Side-chain swaps in a nanobody against a TusA family sulfurtransferase

The target, a TusA family sulfurtransferase from an Anaerolineae bacterium: MANIEITFEKIWETDTWYDAGDKGCAEGPIQEIAAIMRELGPGQTLEIHATDPTVRIDLPAWARLTGHEVVEEREHHYLLRRGDF

The starting nanobody: QVQLQESGGGLEQAGDSLRLSCAASGLLFRYNDFGWFRQAPGKEREFVAYISANGGDTYYTNSVKGRFTISRDNAKNTVYLQMNSLKPEDTAVYYCARLNRGRYVDEEEEYNYWGQGTQVTVSS

The two are predicted to dock like this:
Amino acid sequence: MANIEITFEKIWETDTWYDAGDKGCAEGPIQEIAAIMRELGPGQTLEIHATDPTVRIDLPAWARLTGHEVVEEREHHYLLRRGDF
Amino acid sequence: QVQLQESGGGLEQAGDSLRLSCAASGLLFRYNDFGWFRQAPGKEREFVAYISANGGDTYYTNSVKGRFTISRDNAKNTVYLQMNSLKPEDTAVYYCARLNRGRYVDEEEEYNYWGQGTQVTVSS
């Protein structure tokens, strides 16, 4: 069977997926990520693809402030887990 | 709990059209990708079509290109497969499935939730 490849690989088994593209957290993605996290139940997960280098610093900081957790980072992918509240 | 339920199958004549629906529950529909697969009697299950979460990317197996259209309605949490110009070789049980992970959307191993299937039969 021929392989049919999508643009961005989903690398974890997560409940949701979000592509921030090349935008930094302040350019809109953080509002969308926050909305997704409110829809998730405690401990559920979101995979984020983001290529802007500032996300590496800004996303974990945001997660700490809001009670969530960046569980793993691999190159341009971030595994985010909803807090238990 | 994630549930996918196909509907809309039936008995058709060659050349007819038919629309399948896949109702999804237990997940955040608009943040998930879906595919349609089919299994004819005595054959392996094969990929038919895929649609991305944002609806912007669709892919089809070669034998259905130009005849089948996958679509989604986020308000109804439903994926559709419009099947036009039906042929007897389209006879199969059709399954919808949720993409779990990976990059090759035509491989069934990358899907982790499946519907029960709906039978489509096309007579010559």

The site runs along the target's N-terminal stretch from A2, through the strand at T16 to Y18, and takes in helical E32, I36 and E39 and neighbouring L40. It mixes acidic side chains, hydrophobic patches and accessible backbone. Numbering is sequential along each chain. All structures, and every gain or loss in binding, are computed rather than measured. Each variant is built on and compared with the incumbent, the best design so far.

E107R, in CDR3, is predicted to be neutral, so the incumbent stays. The glutamate only grazes target N3 and the arginine finds no lasting partner, which probably explains why reversing the charge matters so little.

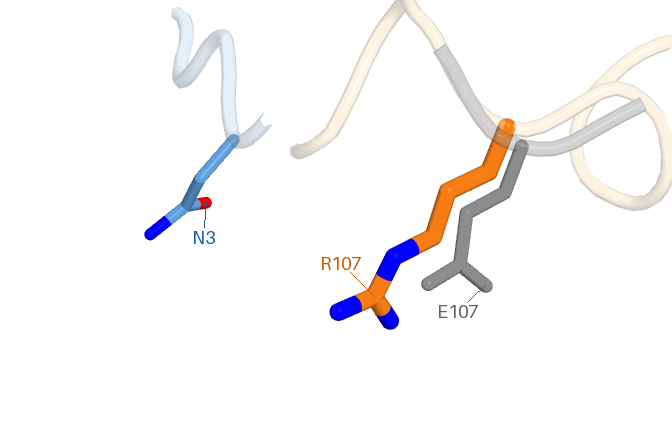
E107R near target N3, with the old side chain gray, the new one orange and target residues blue. The close-ups each come from a single predicted structure, whose polar contacts are dashed; a bond that most other predictions lack is treated as absent in the text.

R103G, in CDR3, is predicted to weaken binding greatly. The arginine lies against target E5 and E9, forming salt bridges with both, while its backbone hydrogen-bonds to target I6. With glycine, the complex cannot be modelled reliably. Losing the side chain and loosening the backbone could both contribute.

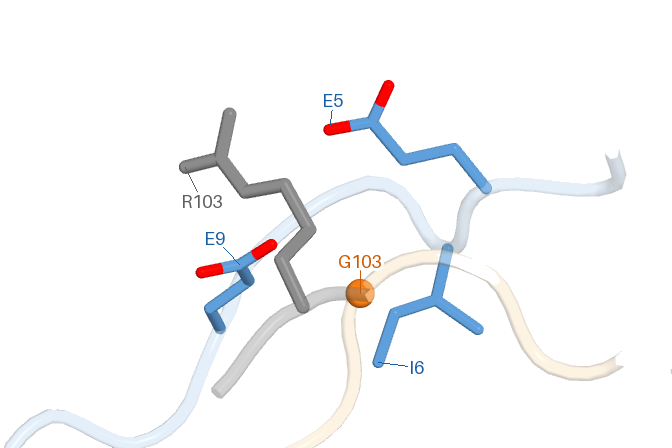
R103G with target E5, I6 and E9.

L28S+R101T underperforms badly in silico. In CDR1, L28 rests against target T16, E39 and L40; in CDR3, R101 lies along target K10, W12 and E13 and pairs with E13's charge. The shorter, polar replacements yield no dependable structure, and their effects cannot be separated.

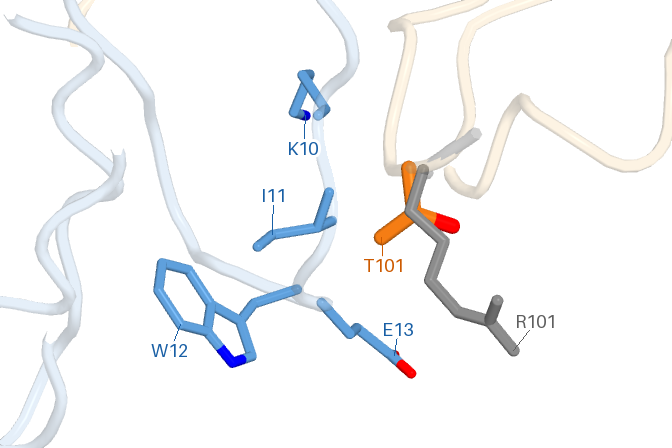
R101T with target K10 through E13.

N32P, in CDR1, is predicted to be strongly deleterious. The asparagine hydrogen-bonds to the backbone of target D15. Proline cannot donate a hydrogen bond and may distort the loop, though the variant's placement is too uncertain to confirm either explanation.

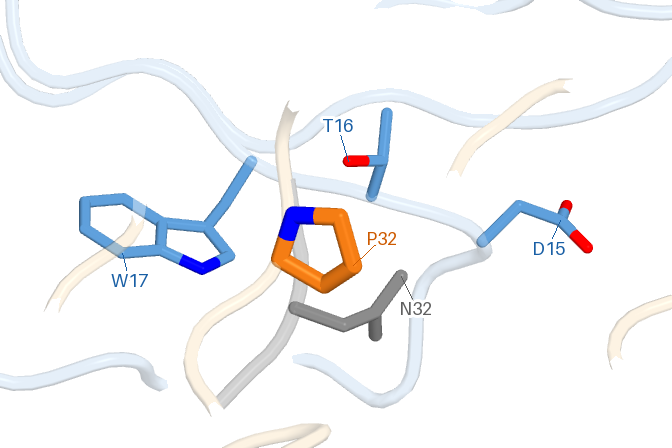
N32P with target D15, T16 and W17.

For R101A+G102L, both in CDR3, predicted affinity is far lower. Alanine removes the arginine's reach toward target E13, and leucine adds bulk where G102 makes a backbone-to-backbone hydrogen bond with target K10. No clear binding mode emerges, and either swap could be responsible.

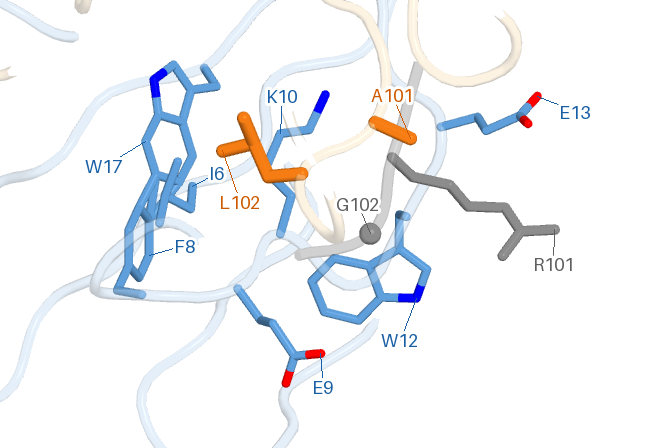
R101A+G102L with target residues including E9, K10, W12 and E13.

Y104I+V105W, further along CDR3, is predicted to diminish binding sharply. Y104 leans on target N3 and E5, while V105 touches target I4 and I6 and pairs its backbone with I4. Tryptophan may be too large there, but the swaps come together and the resulting geometry is uncertain.

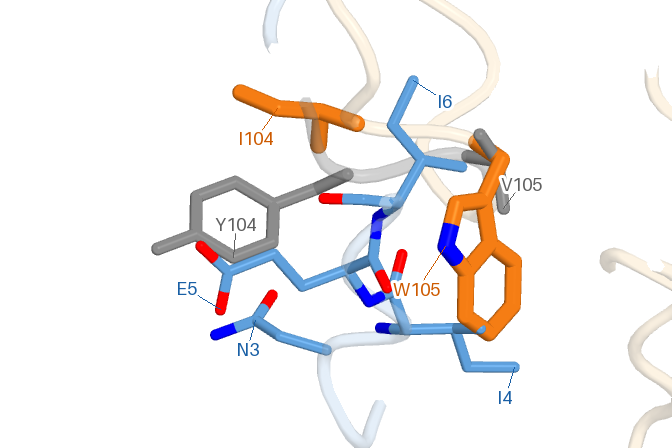
Y104I+V105W laid onto the earlier design's pose, with target N3 through I6.

Y59P, in CDR2, is predicted to strengthen binding and becomes the incumbent. Both tyrosine and proline sit against target I4, so the contacts do not explain the gain. The compact, rigid ring may fit better or steady the local backbone.

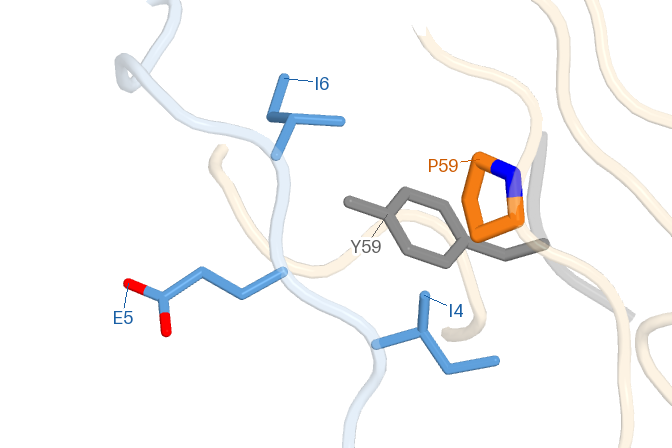
Y59P with target I4, E5 and I6.

L28T+Y31W, both in CDR1, underperforms by a wide margin in silico. Threonine keeps target E39 but loses T16 and L40. Tryptophan contacts the target helix at A35, I36 and E39, giving up the tyrosine's contact with target T16 and backbone hydrogen bond with W17. Binder R98 gains a hydrogen bond to target D15's backbone, but the weaker hold on the strand plausibly outweighs it.

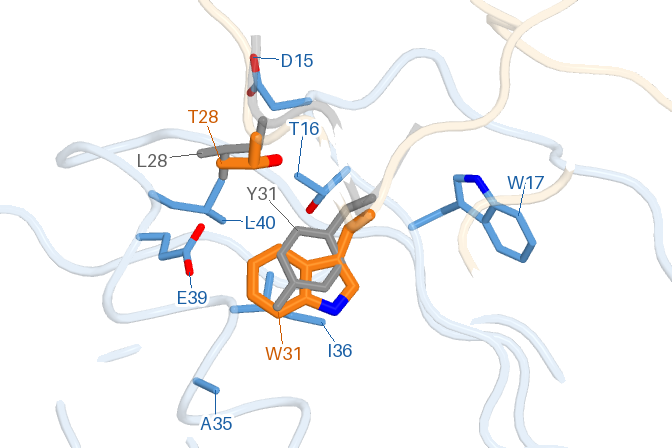
L28T+Y31W with target residues including T16, W17, I36, E39 and L40.

G102S, in CDR3, is predicted to weaken binding severely, and no trustworthy complex results. Since even serine is costly on its own, the backbone hydrogen bond to target K10 probably depends on a close approach or a conformation that suits glycine. That would also fit the earlier variant containing leucine here.

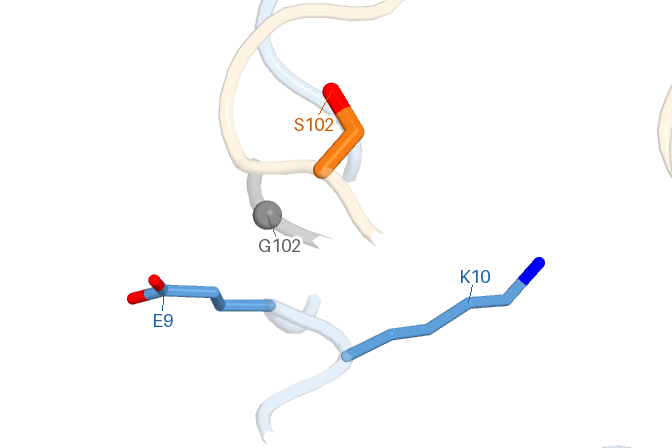
G102S with target E9 and K10.

With R103N in CDR3, predicted affinity is lower. Asparagine retains the backbone bond to target I6 and contact with E5 and E9, and adds contact with I6, but an ordinary hydrogen bond replaces the salt bridge to E5. The loss could reflect either the missing charge or the smaller nonpolar surface.

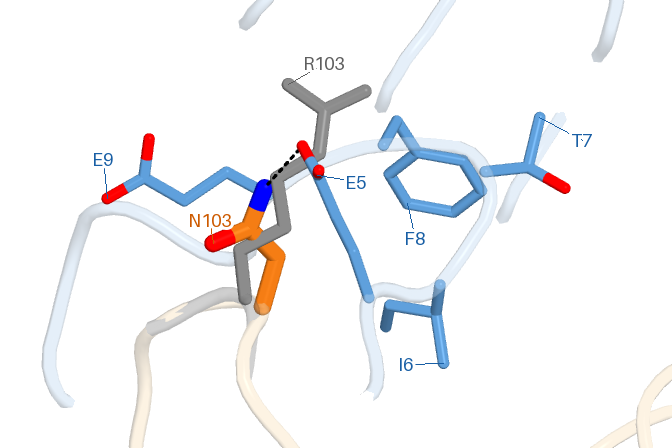
R103N with target E5 through E9.

G56D+R103K outperforms the incumbent in silico, and both swaps are carried forward. Position 56, in CDR2, has no persistent target contact before or after. In CDR3, lysine reproduces the arginine's contacts with target E5 and E9, including the E5 salt bridge, and its backbone bond to I6. Nothing here explains the gain or assigns it to one swap.

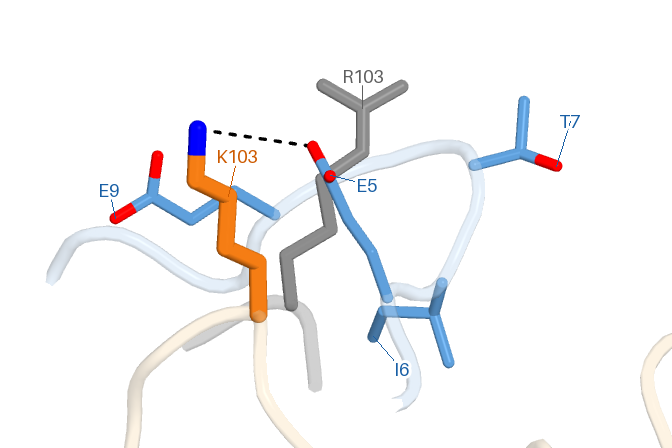
R103K with target E5, I6, T7 and E9.

R30Q+P59A is predicted to be highly deleterious. In CDR1, glutamine reduces a salt bridge with target E39 to a glancing contact; in CDR2, alanine still touches target I4 but lacks proline's rigidity. Binder R98 gains a hydrogen bond to target D15's backbone. Lost charge pairing is a plausible cause, but neither swap is isolated.

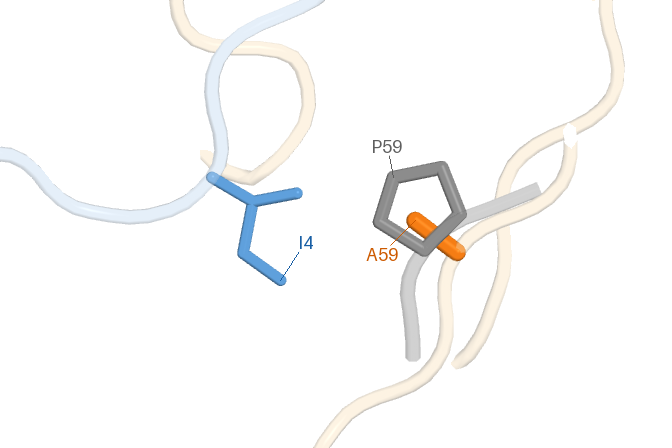
P59A with target I4.

R101Y, in CDR3, is predicted to diminish binding. In this incumbent the arginine simply rests against target E13. Tyrosine keeps that contact and adds target K10, but binder Y31 loses a hydrogen bond to target E32. A flexible cation may suit this acidic neighbourhood better than an aromatic ring.

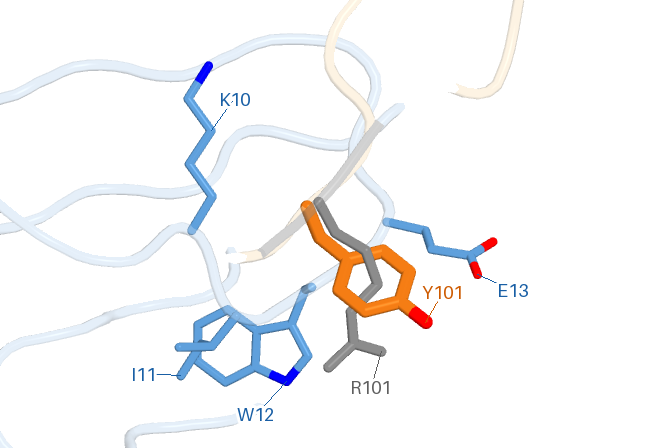
R101Y with target K10 through E13.

Y104D, in CDR3, leaves predicted affinity about the same and is not adopted. The ring's contacts with target N3 and E5 give way to a negative charge near E5, and binder K103 loses its salt bridge to that glutamate. These changes look unfavourable, so the result suggests that neither the ring nor the bridge contributes much.

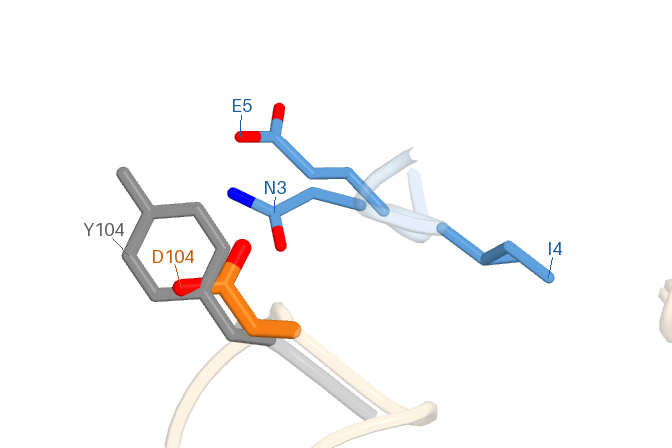
Y104D with target N3, I4 and E5.

D33L, in CDR1, is predicted to boost binding greatly and joins the incumbent. The aspartate paired with target K10 in the starting design but by now has no stable partner. Leucine settles against target W17, while binder D57 gains a hydrogen bond to target T7 and binder R98 one to target D15's backbone. Replacing an unpaired charge with a hydrophobic side chain beside an indole probably lets the surfaces seat better.

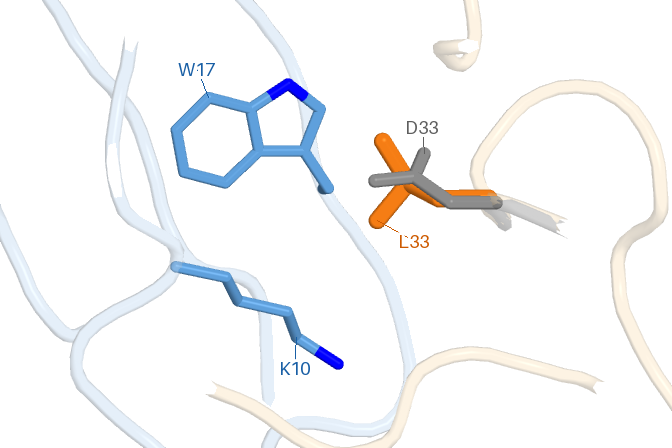
D33L with target K10 and W17.

D106I, in CDR3, underperforms in silico. Isoleucine still touches target I4 but loses the aspartate's contact with N3 and hydrogen bond to I4's backbone. Elsewhere, binder L33 reaches target K10 and binder R101 forms a salt bridge with target E13, apparently without compensating. Unlike the aspartate at binder position 33, this one has a polar partner to lose.

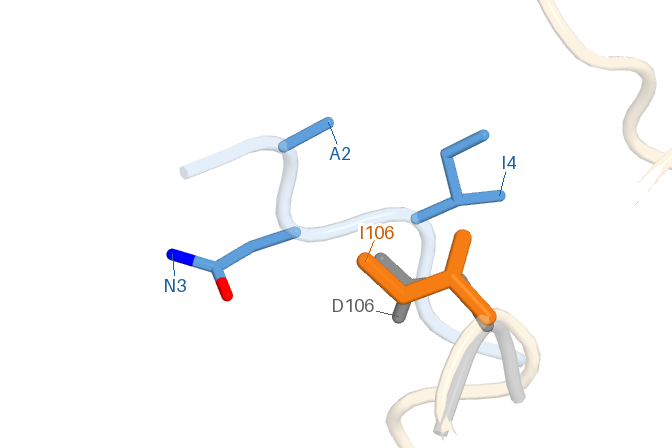
D106I with target A2, N3 and I4.

K103I, in CDR3, is predicted to be neutral, and lysine stays. Isoleucine gives up the salt bridge to target E5 but keeps contact with E5 and E9 and the backbone bond to I6. Set beside glycine and asparagine, it suggests that aliphatic surface against the glutamates matters more than positive charge.

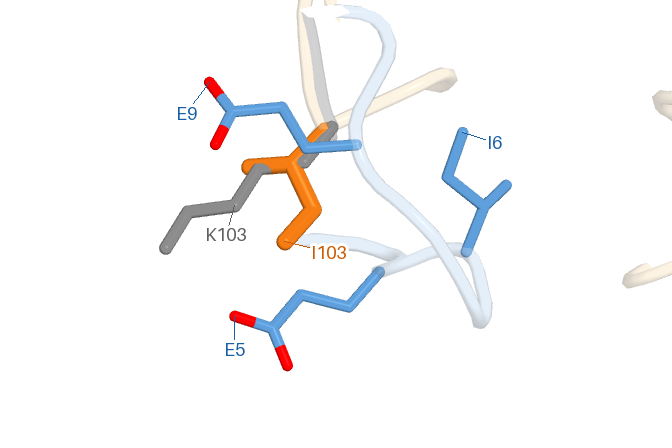
K103I with target E5, I6 and E9.

The best design overall carries D33L+G56D+Y59P+R103K. Its interface is modelled with confidence, and its predicted affinity is far higher than the starting nanobody's.

Its sequence: QVQLQESGGGLEQAGDSLRLSCAASGLLFRYNLFGWFRQAPGKEREFVAYISANGDDTPYTNSVKGRFTISRDNAKNTVYLQMNSLKPEDTAVYYCARLNRGKYVDEEEEYNYWGQGTQVTVSS

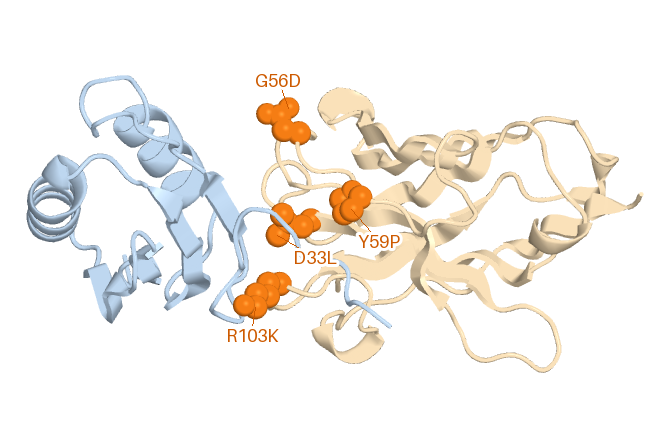
The final complex, target pale blue and binder pale orange, with side chains that differ from the start as orange spheres.

The predictions favor a CDR3 that follows the target's backbone, with binder positions 102, 103 and 105 hydrogen-bonding to target K10, I6 and I4. In that loop they favor glycine at 102, a substantial aliphatic portion at 103, arginine over tyrosine at 101, and aspartate over isoleucine at 106. Binder positions 104 and 107 each tolerate a very different residue. In CDR2, proline is preferred to tyrosine at 59, beside target I4.

In CDR1, the predictions favor hydrophobic leucine at 33 against target W17 and asparagine at 32 for target D15's backbone. Binder L28, R30 and Y31, which meet the target's strand and acidic helix, are best retained along with V105, though each was changed only in a pair. Avoid adding a side chain at binder 102, removing the one at 103, placing proline at 32 or leaving an unpaired acid at 33. Acidic as this site is, the modelled binding seems to depend more on close fit and backbone hydrogen bonds than on pairing every charge.